Recognition of a PilZ domain-containing protein by a helical minibinder

The site on this PilZ domain-containing protein from Bacillales poses a problem of mixed chemistry. A loop presents aromatic rings and backbone hydrogen-bonding groups, while a neighbouring helix sets aliphatic side chains beside positive charges. A binder must cover the nonpolar surface without leaving buried polar groups unpaired.

Target sequence: MLYKRTEYFRYTFGEPLEAEFRIFKAEGQSNPGECKMLDLSPGGAKLYSTYDIPVGQRDVRLSLKFTVYNYPLDIYGKVLWKKPFNQGHMYGFEFEEDRKLGELIIGELKLRRRAEADAER

Starting binder, 70 residues in three helices: QLAGLSDADKKEVEQLMEQFKQQLEEAEEENTEDLIEDFLKFFKLLMDDDQREYFEELFNEFMKEWKLKQ

In silico complex, binder last:
Amino acid sequence: MLYKRTEYFRYTFGEPLEAEFRIFKAEGQSNPGECKMLDLSPGGAKLYSTYDIPVGQRDVRLSLKFTVYNYPLDIYGKVLWKKPFNQGHMYGFEFEEDRKLGELIIGELKLRRRAEADAER
Amino acid sequence: QLAGLSDADKKEVEQLMEQFKQQLEEAEEENTEDLIEDFLKFFKLLMDDDQREYFEELFNEFMKEWKLKQ
Repeated sequence: MLYKRTEYFRYTFGEPLEAEFRIFKAEGQSNPGECKMLDLSPGGAKLYSTYDIPVGQRDVRLSLKFTVYNYPLDIYGKVLWKKPFNQGHMYGFEFEEDRKLGELIIGELKLRRRAEADAER
Repeated sequence: QLAGLSDADKKEVEQLMEQFKQQLEEAEEENTEDLIEDFLKFFKLLMDDDQREYFEELFNEFMKEWKLKQ
């Protein structure tokens, strides 16, 4: 069967990117939790955290805050899966659909790559 | 020849290719054509034009070998 997803390729960071998440429920939001971002695409990210984040919960929404290069991003989404790893879990995080988000992420990755190349000179 | 392309620029292309190879090996058979298409879009947006010739060389060589394994 044809598989229809918009972002299949993920960019893997040489060093995991620092990020923070918040969990949103009907009655409020959590305090921020720390996580590390291992890879990033226009549609999602792979995360690591020692915090235990719920998977597949109705009416549970997460936000993910991070900066790839210069523009701080605050993106809503949900965790699709988790897998035990070290003293925490790996998480697959899917972004809520936003037509402009993909272009912004790619632009930030391009700027990050160029800045890293300039520093190597 | 690869005139004017720095070692850092080549390494960046090679690292992106290795990430693609690894993801393609892990992909479900039904998803591989979409992954290939998405990777090509990603590369075009992320890399500079002068990296294109080196990329095409690496990509075509890999895809030739990968298709033989299918």

All structures and effects described here are computed predictions, not measurements, and real binding may differ.

At the start, binder Leu16, Gln19 and Gln23 on helix 1 and Leu35, Phe39 and Phe42 on helix 2 surround Phe9 of the target loop. Binder residues 45 to 48 meet the target helix between Ile106 and Arg114. Each round makes its swaps in the best design so far, the incumbent.

Round 1. Leu35Phe/Asp38Asn/Met47Phe is predicted to render the binder more potent at binding the target. On helix 2, Phe35 keeps leucine's contacts with target Tyr8 and Phe9 and adds Glu7. Asn38 stays against Tyr8 but lacks aspartate's hydrogen bond to the Phe9 backbone. In the binder's loop, residue 47 leaves target Arg113 and grazes Lys110. The pose shifts, and binder Glu26 pairs with target Arg10. A broader ring and less negative charge near Glu7 may both help. All three swaps are kept.

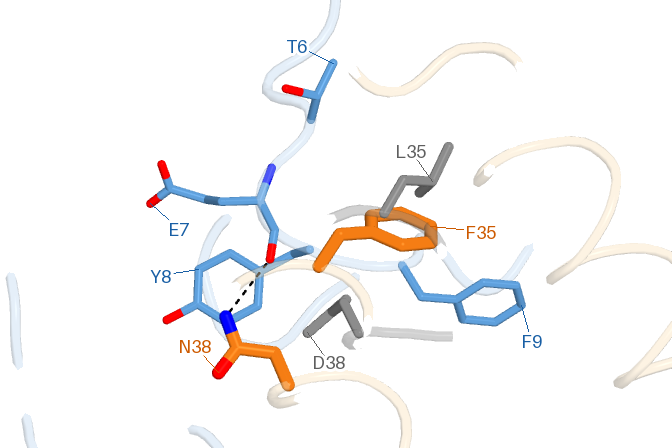
Leu35Phe and Asp38Asn beside target Glu7, Tyr8 and Phe9, with old side chains gray, new ones orange and target residues blue. Only one of the repeated predictions is pictured each time, with dashes for its possible hydrogen bonds; the description keeps to bonds found in a majority of the models.

Round 2. For the Gln51Phe/Arg52Gly variant, predicted binding improves. On helix 3, Gly52 removes a positive charge near target Lys110, plausibly relieving repulsion, while residue 51, previously without a steady partner, brushes target Arg113. Binder Asp50 gains a salt bridge to that arginine. The pair is carried forward.

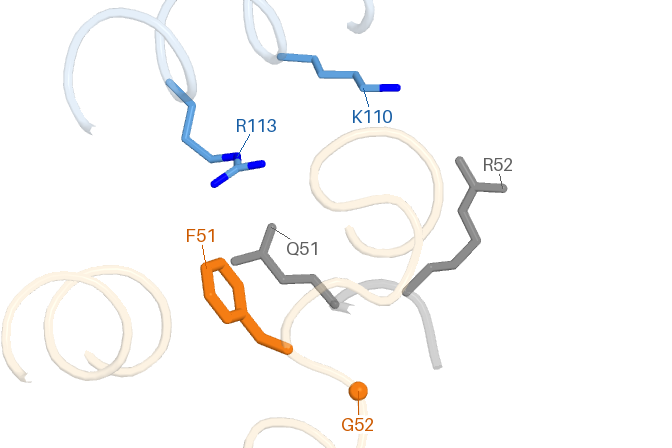
Gln51Phe and Arg52Gly with target Lys110 and Arg113.

Round 3. According to the structural model, Glu26Ile/Phe42Tyr greatly decreases binding. Ile26 on helix 1 cannot keep the salt bridge to target Arg10. Residue 42 retains target Ile106 but exchanges Phe9, Tyr11 and Leu109 for Tyr8, Pro42 and Gly102, perhaps because its new hydroxyl suits the original nonpolar niche poorly. The incumbent stands.

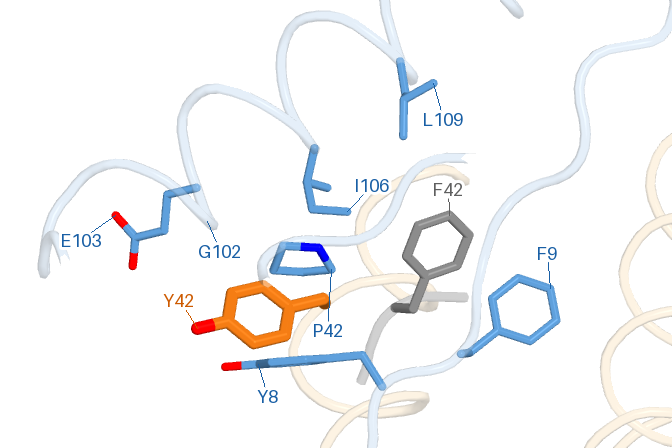
Phe42Tyr among target Tyr8, Phe9, Pro42, Gly102 and Ile106.

Round 4. Leu16Ile/Phe35Trp is expected to make the binder less potent. Ile16, branched closer to the backbone than leucine, keeps target Tyr11 but loses Phe9. The larger Trp35 reaches no new partners, and binder Asn38 loses the hydrogen bond it has by now formed with the target's Glu7 backbone. Neither swap is kept.

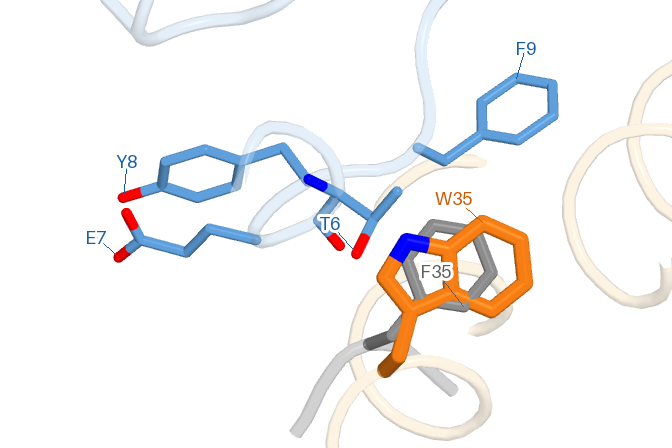
Phe35Trp beside target Glu7, Tyr8 and Phe9.

Round 5. With Leu45Gln/Leu46Val, modelled binding improves. At the end of helix 2, Gln45 still rests against target Ile106. The shorter Val46 keeps target Leu109 and adds Ile106, giving up Lys110 and a backbone hydrogen bond to Arg113. Valine may fit this aliphatic patch more neatly, but packing is also lost elsewhere, so the contacts do not readily explain the gain. This variant becomes the incumbent.

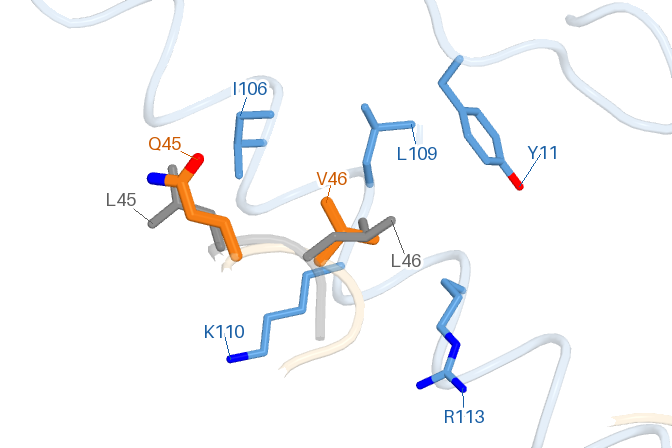
Leu45Gln and Leu46Val facing target Ile106, Leu109, Lys110 and Arg113.

Round 6. In the model, Gln19Phe/Phe39Tyr sharply decreases binding. No reliable pose emerges, so only the old contacts offer clues. Both original residues lie against target Phe9, and Gln19 also hydrogen-bonds to the target's Thr12 backbone, which a phenyl ring cannot do. Tyr39 may additionally bury a hydroxyl. The incumbent stays.

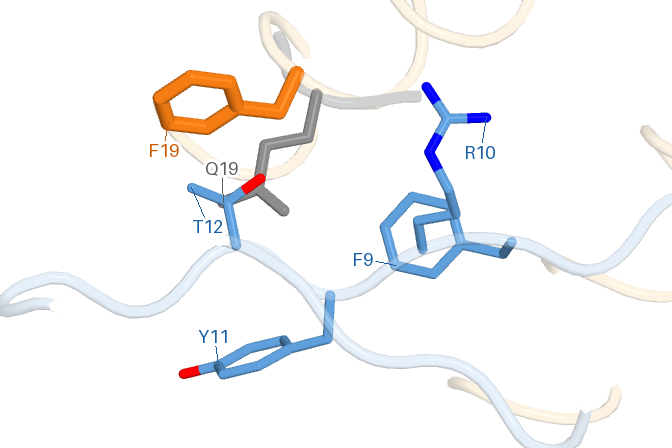
Gln19Phe, laid onto the incumbent's pose, with target Phe9 through Thr12.

Round 7. Asn38Arg/Val46Ile is predicted to render the binder much less potent. Arg38 lies along target Thr6 and Tyr8, without asparagine's hydrogen bond to the Glu7 backbone. Ile46 keeps valine's partners and adds target Lys110 and Arg113. The lost bond or crowding at position 46 may outweigh this wider contact. Both swaps are dropped.

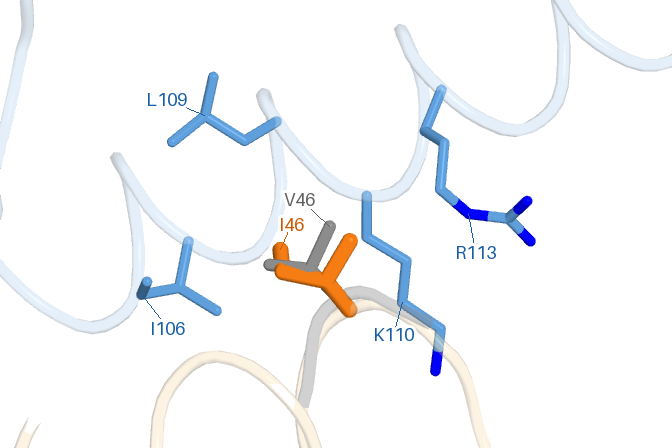
Val46Ile with target Ile106, Leu109, Lys110 and Arg113.

Round 8. For Leu16Gln/Phe47Asp, computed binding deteriorates severely. The binder can no longer be placed with confidence. In the incumbent, which is retained, Leu16 covers target Phe9 and Phe47 has settled against target Arg113. Polar replacements presumably weaken this packing, even though aspartate could in principle pair with arginine.

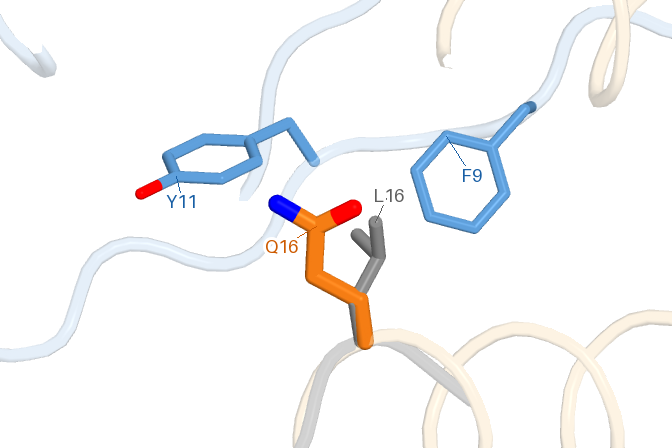
Leu16Gln, superposed on the incumbent's pose, near target Phe9 and Tyr11.

Round 9. The model indicates that Phe39Ala/Asp48Pro greatly decreases binding. Ala39 still touches target Phe9 but offers little surface; binder Phe43 joins it there, while Leu16 loses Phe9 and Gln19 loses target Thr12. In the binder's loop, Pro48 forfeits salt bridges to target Lys110 and Arg114. The rearrangement suggests that the missing ring unsettles the enclosure around Phe9. The pair is set aside.

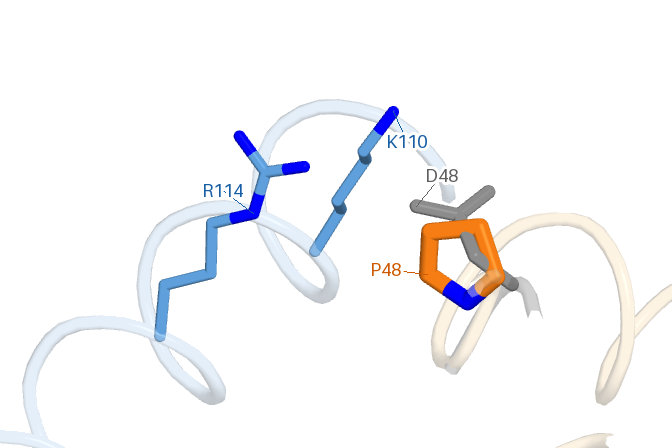
Asp48Pro with target Lys110 and Arg114.

Round 10. Glu28Pro/Val46Leu/Asp48Pro is expected to leave the binder far less potent. In the binder's first loop, Pro28 trades a salt bridge with target Arg5 for contact with Thr6. Leu46 leaves target Ile106 and reaches Lys110 and Arg113, while Pro48 finds no steady partner. The salt bridges of binder Asp48 and Asp50 disappear too, and the accumulated loss of charge pairing may be responsible. The incumbent holds.

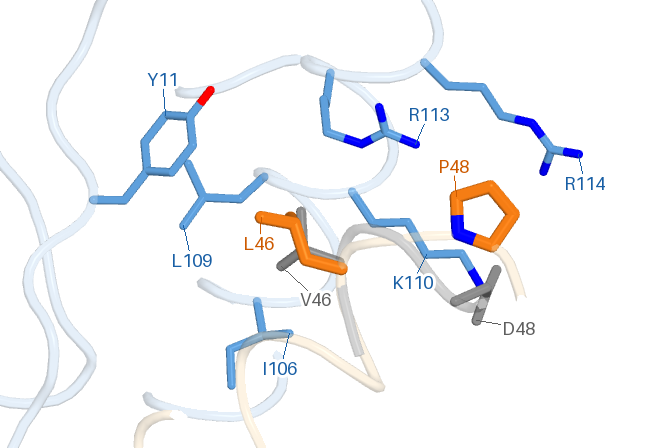
Val46Leu and Asp48Pro along target Ile106, Leu109, Lys110, Arg113 and Arg114.

Round 11. For the Phe47Ile/Asp50Thr variant, predicted binding deteriorates. Ile47 still meets target Arg113, though without a flat ring to offer it. Neutral Thr50 on helix 3 loses the salt bridge to that arginine, and binder Asp48 parts from target Lys110. Either shape or charge could account for the decline, and neither swap is adopted.

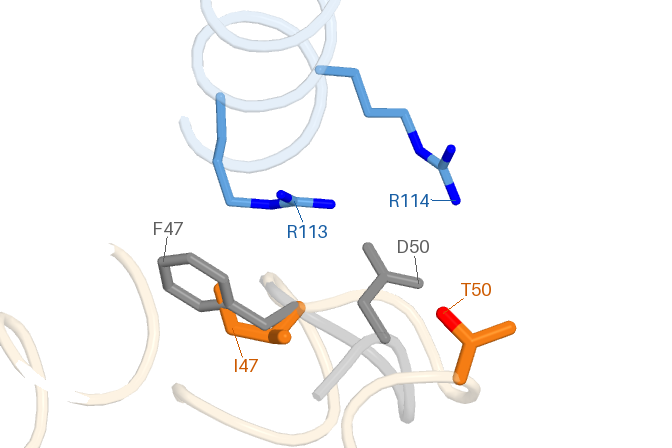
Phe47Ile and Asp50Thr near target Arg113 and Arg114.

Round 12. According to the model, Glu12Gln/Glu26Trp strongly decreases binding. Helix 1 loses its salt bridges to target Arg113 and Arg10. Gln12 instead contacts target Tyr11 and hydrogen-bonds to the Thr12 backbone, while Trp26 makes no lasting contact. The new interactions seem a poor substitute for the ion pairs, and the incumbent remains.

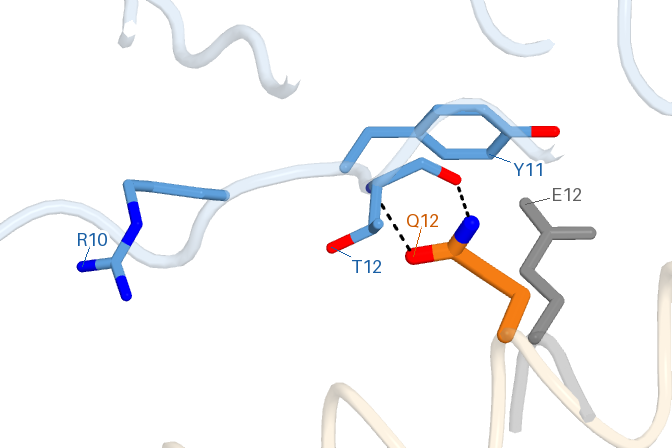
Glu12Gln with target Arg10, Tyr11 and Thr12, the old binder laid onto the new pose.

Round 13. Phe39Leu/Gln45Trp renders the binder much less potent in the prediction. Leu39 still touches target Phe9, and Trp45 target Ile106, but binder Leu16 loses Phe9, Gln19 its packing on Thr12, and Phe42 its contact with Ile106. Less bulk at one site and more at the other may disturb these neighbours. The variant is discarded.

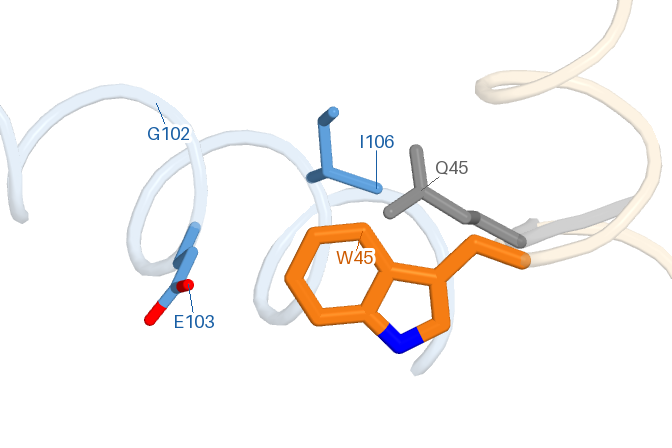
Gln45Trp beside target Gly102, Glu103 and Ile106.

Round 14. With Phe35Arg/Asn38Val/Phe39Ile, modelled binding deteriorates drastically. No dependable pose is found. Helix 2 gives up two rings that border target Phe9, along with the amide that bonds to the Glu7 backbone, which plausibly undoes its hold on the target loop. The incumbent is unchanged.

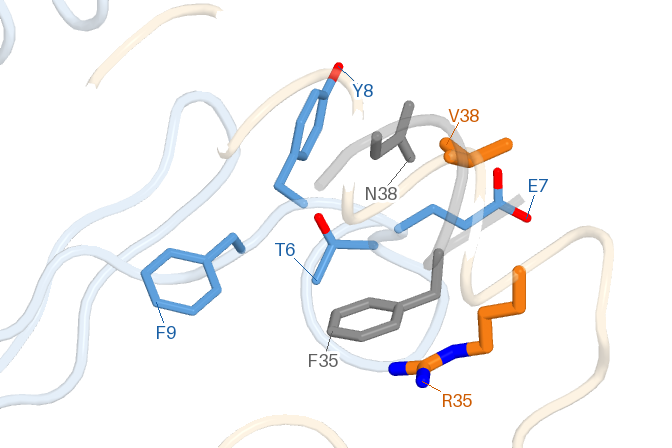
Phe35Arg and Asn38Val with target Thr6 through Phe9.

Round 15. According to the structural model, Asp48Pro/Leu68Ala increases binding. Pro48 again surrenders the salt bridges to target Lys110 and Arg114, but now lies against Arg113, as does binder Glu12, while Asp50 loses its bridge there. Position 68 on helix 3 has no steady target contact before or after. Proline may stiffen the loop usefully, which would implicate its companions in rounds 9 and 10, although an indirect effect of Ala68 is possible. Both swaps are kept.

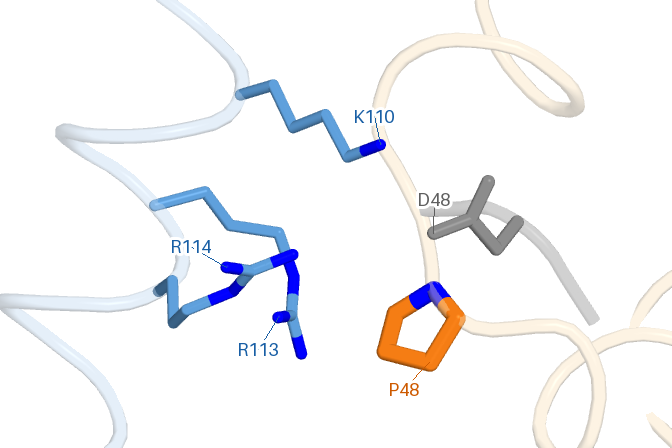
Asp48Pro with target Lys110, Arg113 and Arg114.

Round 16. Glu29Pro/Ile36Ala/Lys64Ala is predicted to make the binder far less potent. None of the original residues steadily touches the target, and the variant's pose is uncertain, so contacts give no explanation. Proline early in helix 2, or the trimmed side chains on helices 2 and 3, may destabilize the fold. The incumbent stands.

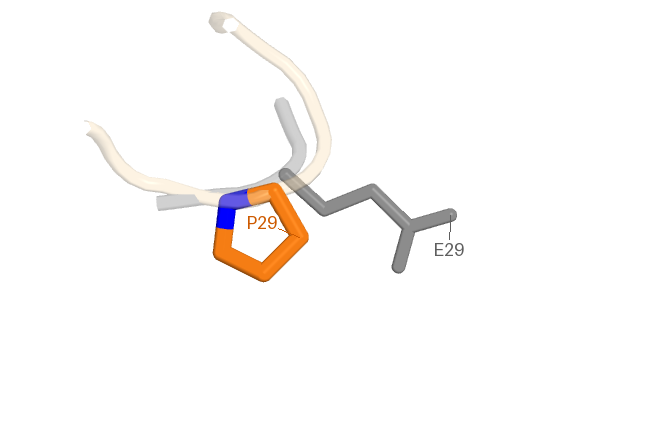
Glu29Pro, laid onto the incumbent's pose, with no target residue close enough to draw.

The best design is that of round 15, carrying Leu35Phe/Asp38Asn/Leu45Gln/Leu46Val/Met47Phe/Asp48Pro/Gln51Phe/Arg52Gly/Leu68Ala. Its interface is modelled with confidence, and its predicted binding is far better than at the start.

Final sequence: QLAGLSDADKKEVEQLMEQFKQQLEEAEEENTEDFIENFLKFFKQVFPDDFGEYFEELFNEFMKEWKAKQ

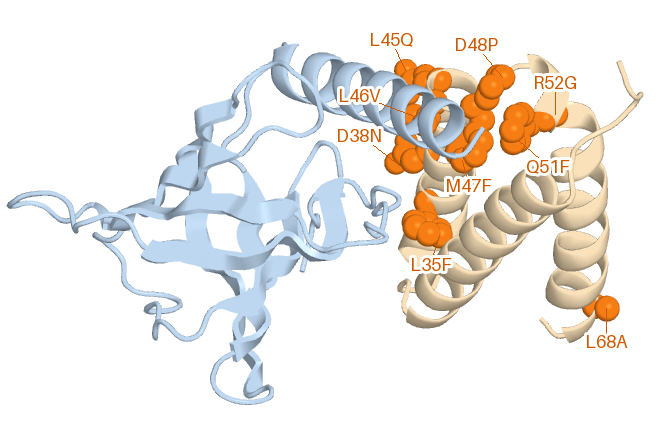
The final complex, target pale blue and binder pale orange, with side chains that differ from the start as orange spheres.

Because every round combines swaps, preferences at single positions remain inferences. The predictions favor enclosing target Phe9 with leucine at binder position 16 and phenylalanines at 35, 39 and 42, the last also reaching target Ile106. Around this centre they favor amides that bond to the target backbone: Gln19 to Thr12, Gln23 to Arg10 and Asn38 to Glu7. Binder glutamates at 12 and 26 complement target Arg113 and Arg10.

Along the target helix, the favored binder offers Gln45 to Ile106, a compact Val46 to Leu109, and Phe47 and Pro48 to Arg113, with no positive charge at position 52. The predictions disfavor combinations that resize or hydroxylate the central rings, replace the backbone-bonding amides, remove the paired glutamates, enlarge residue 45 or 46, or risk disturbing the helices that hold these groups in place.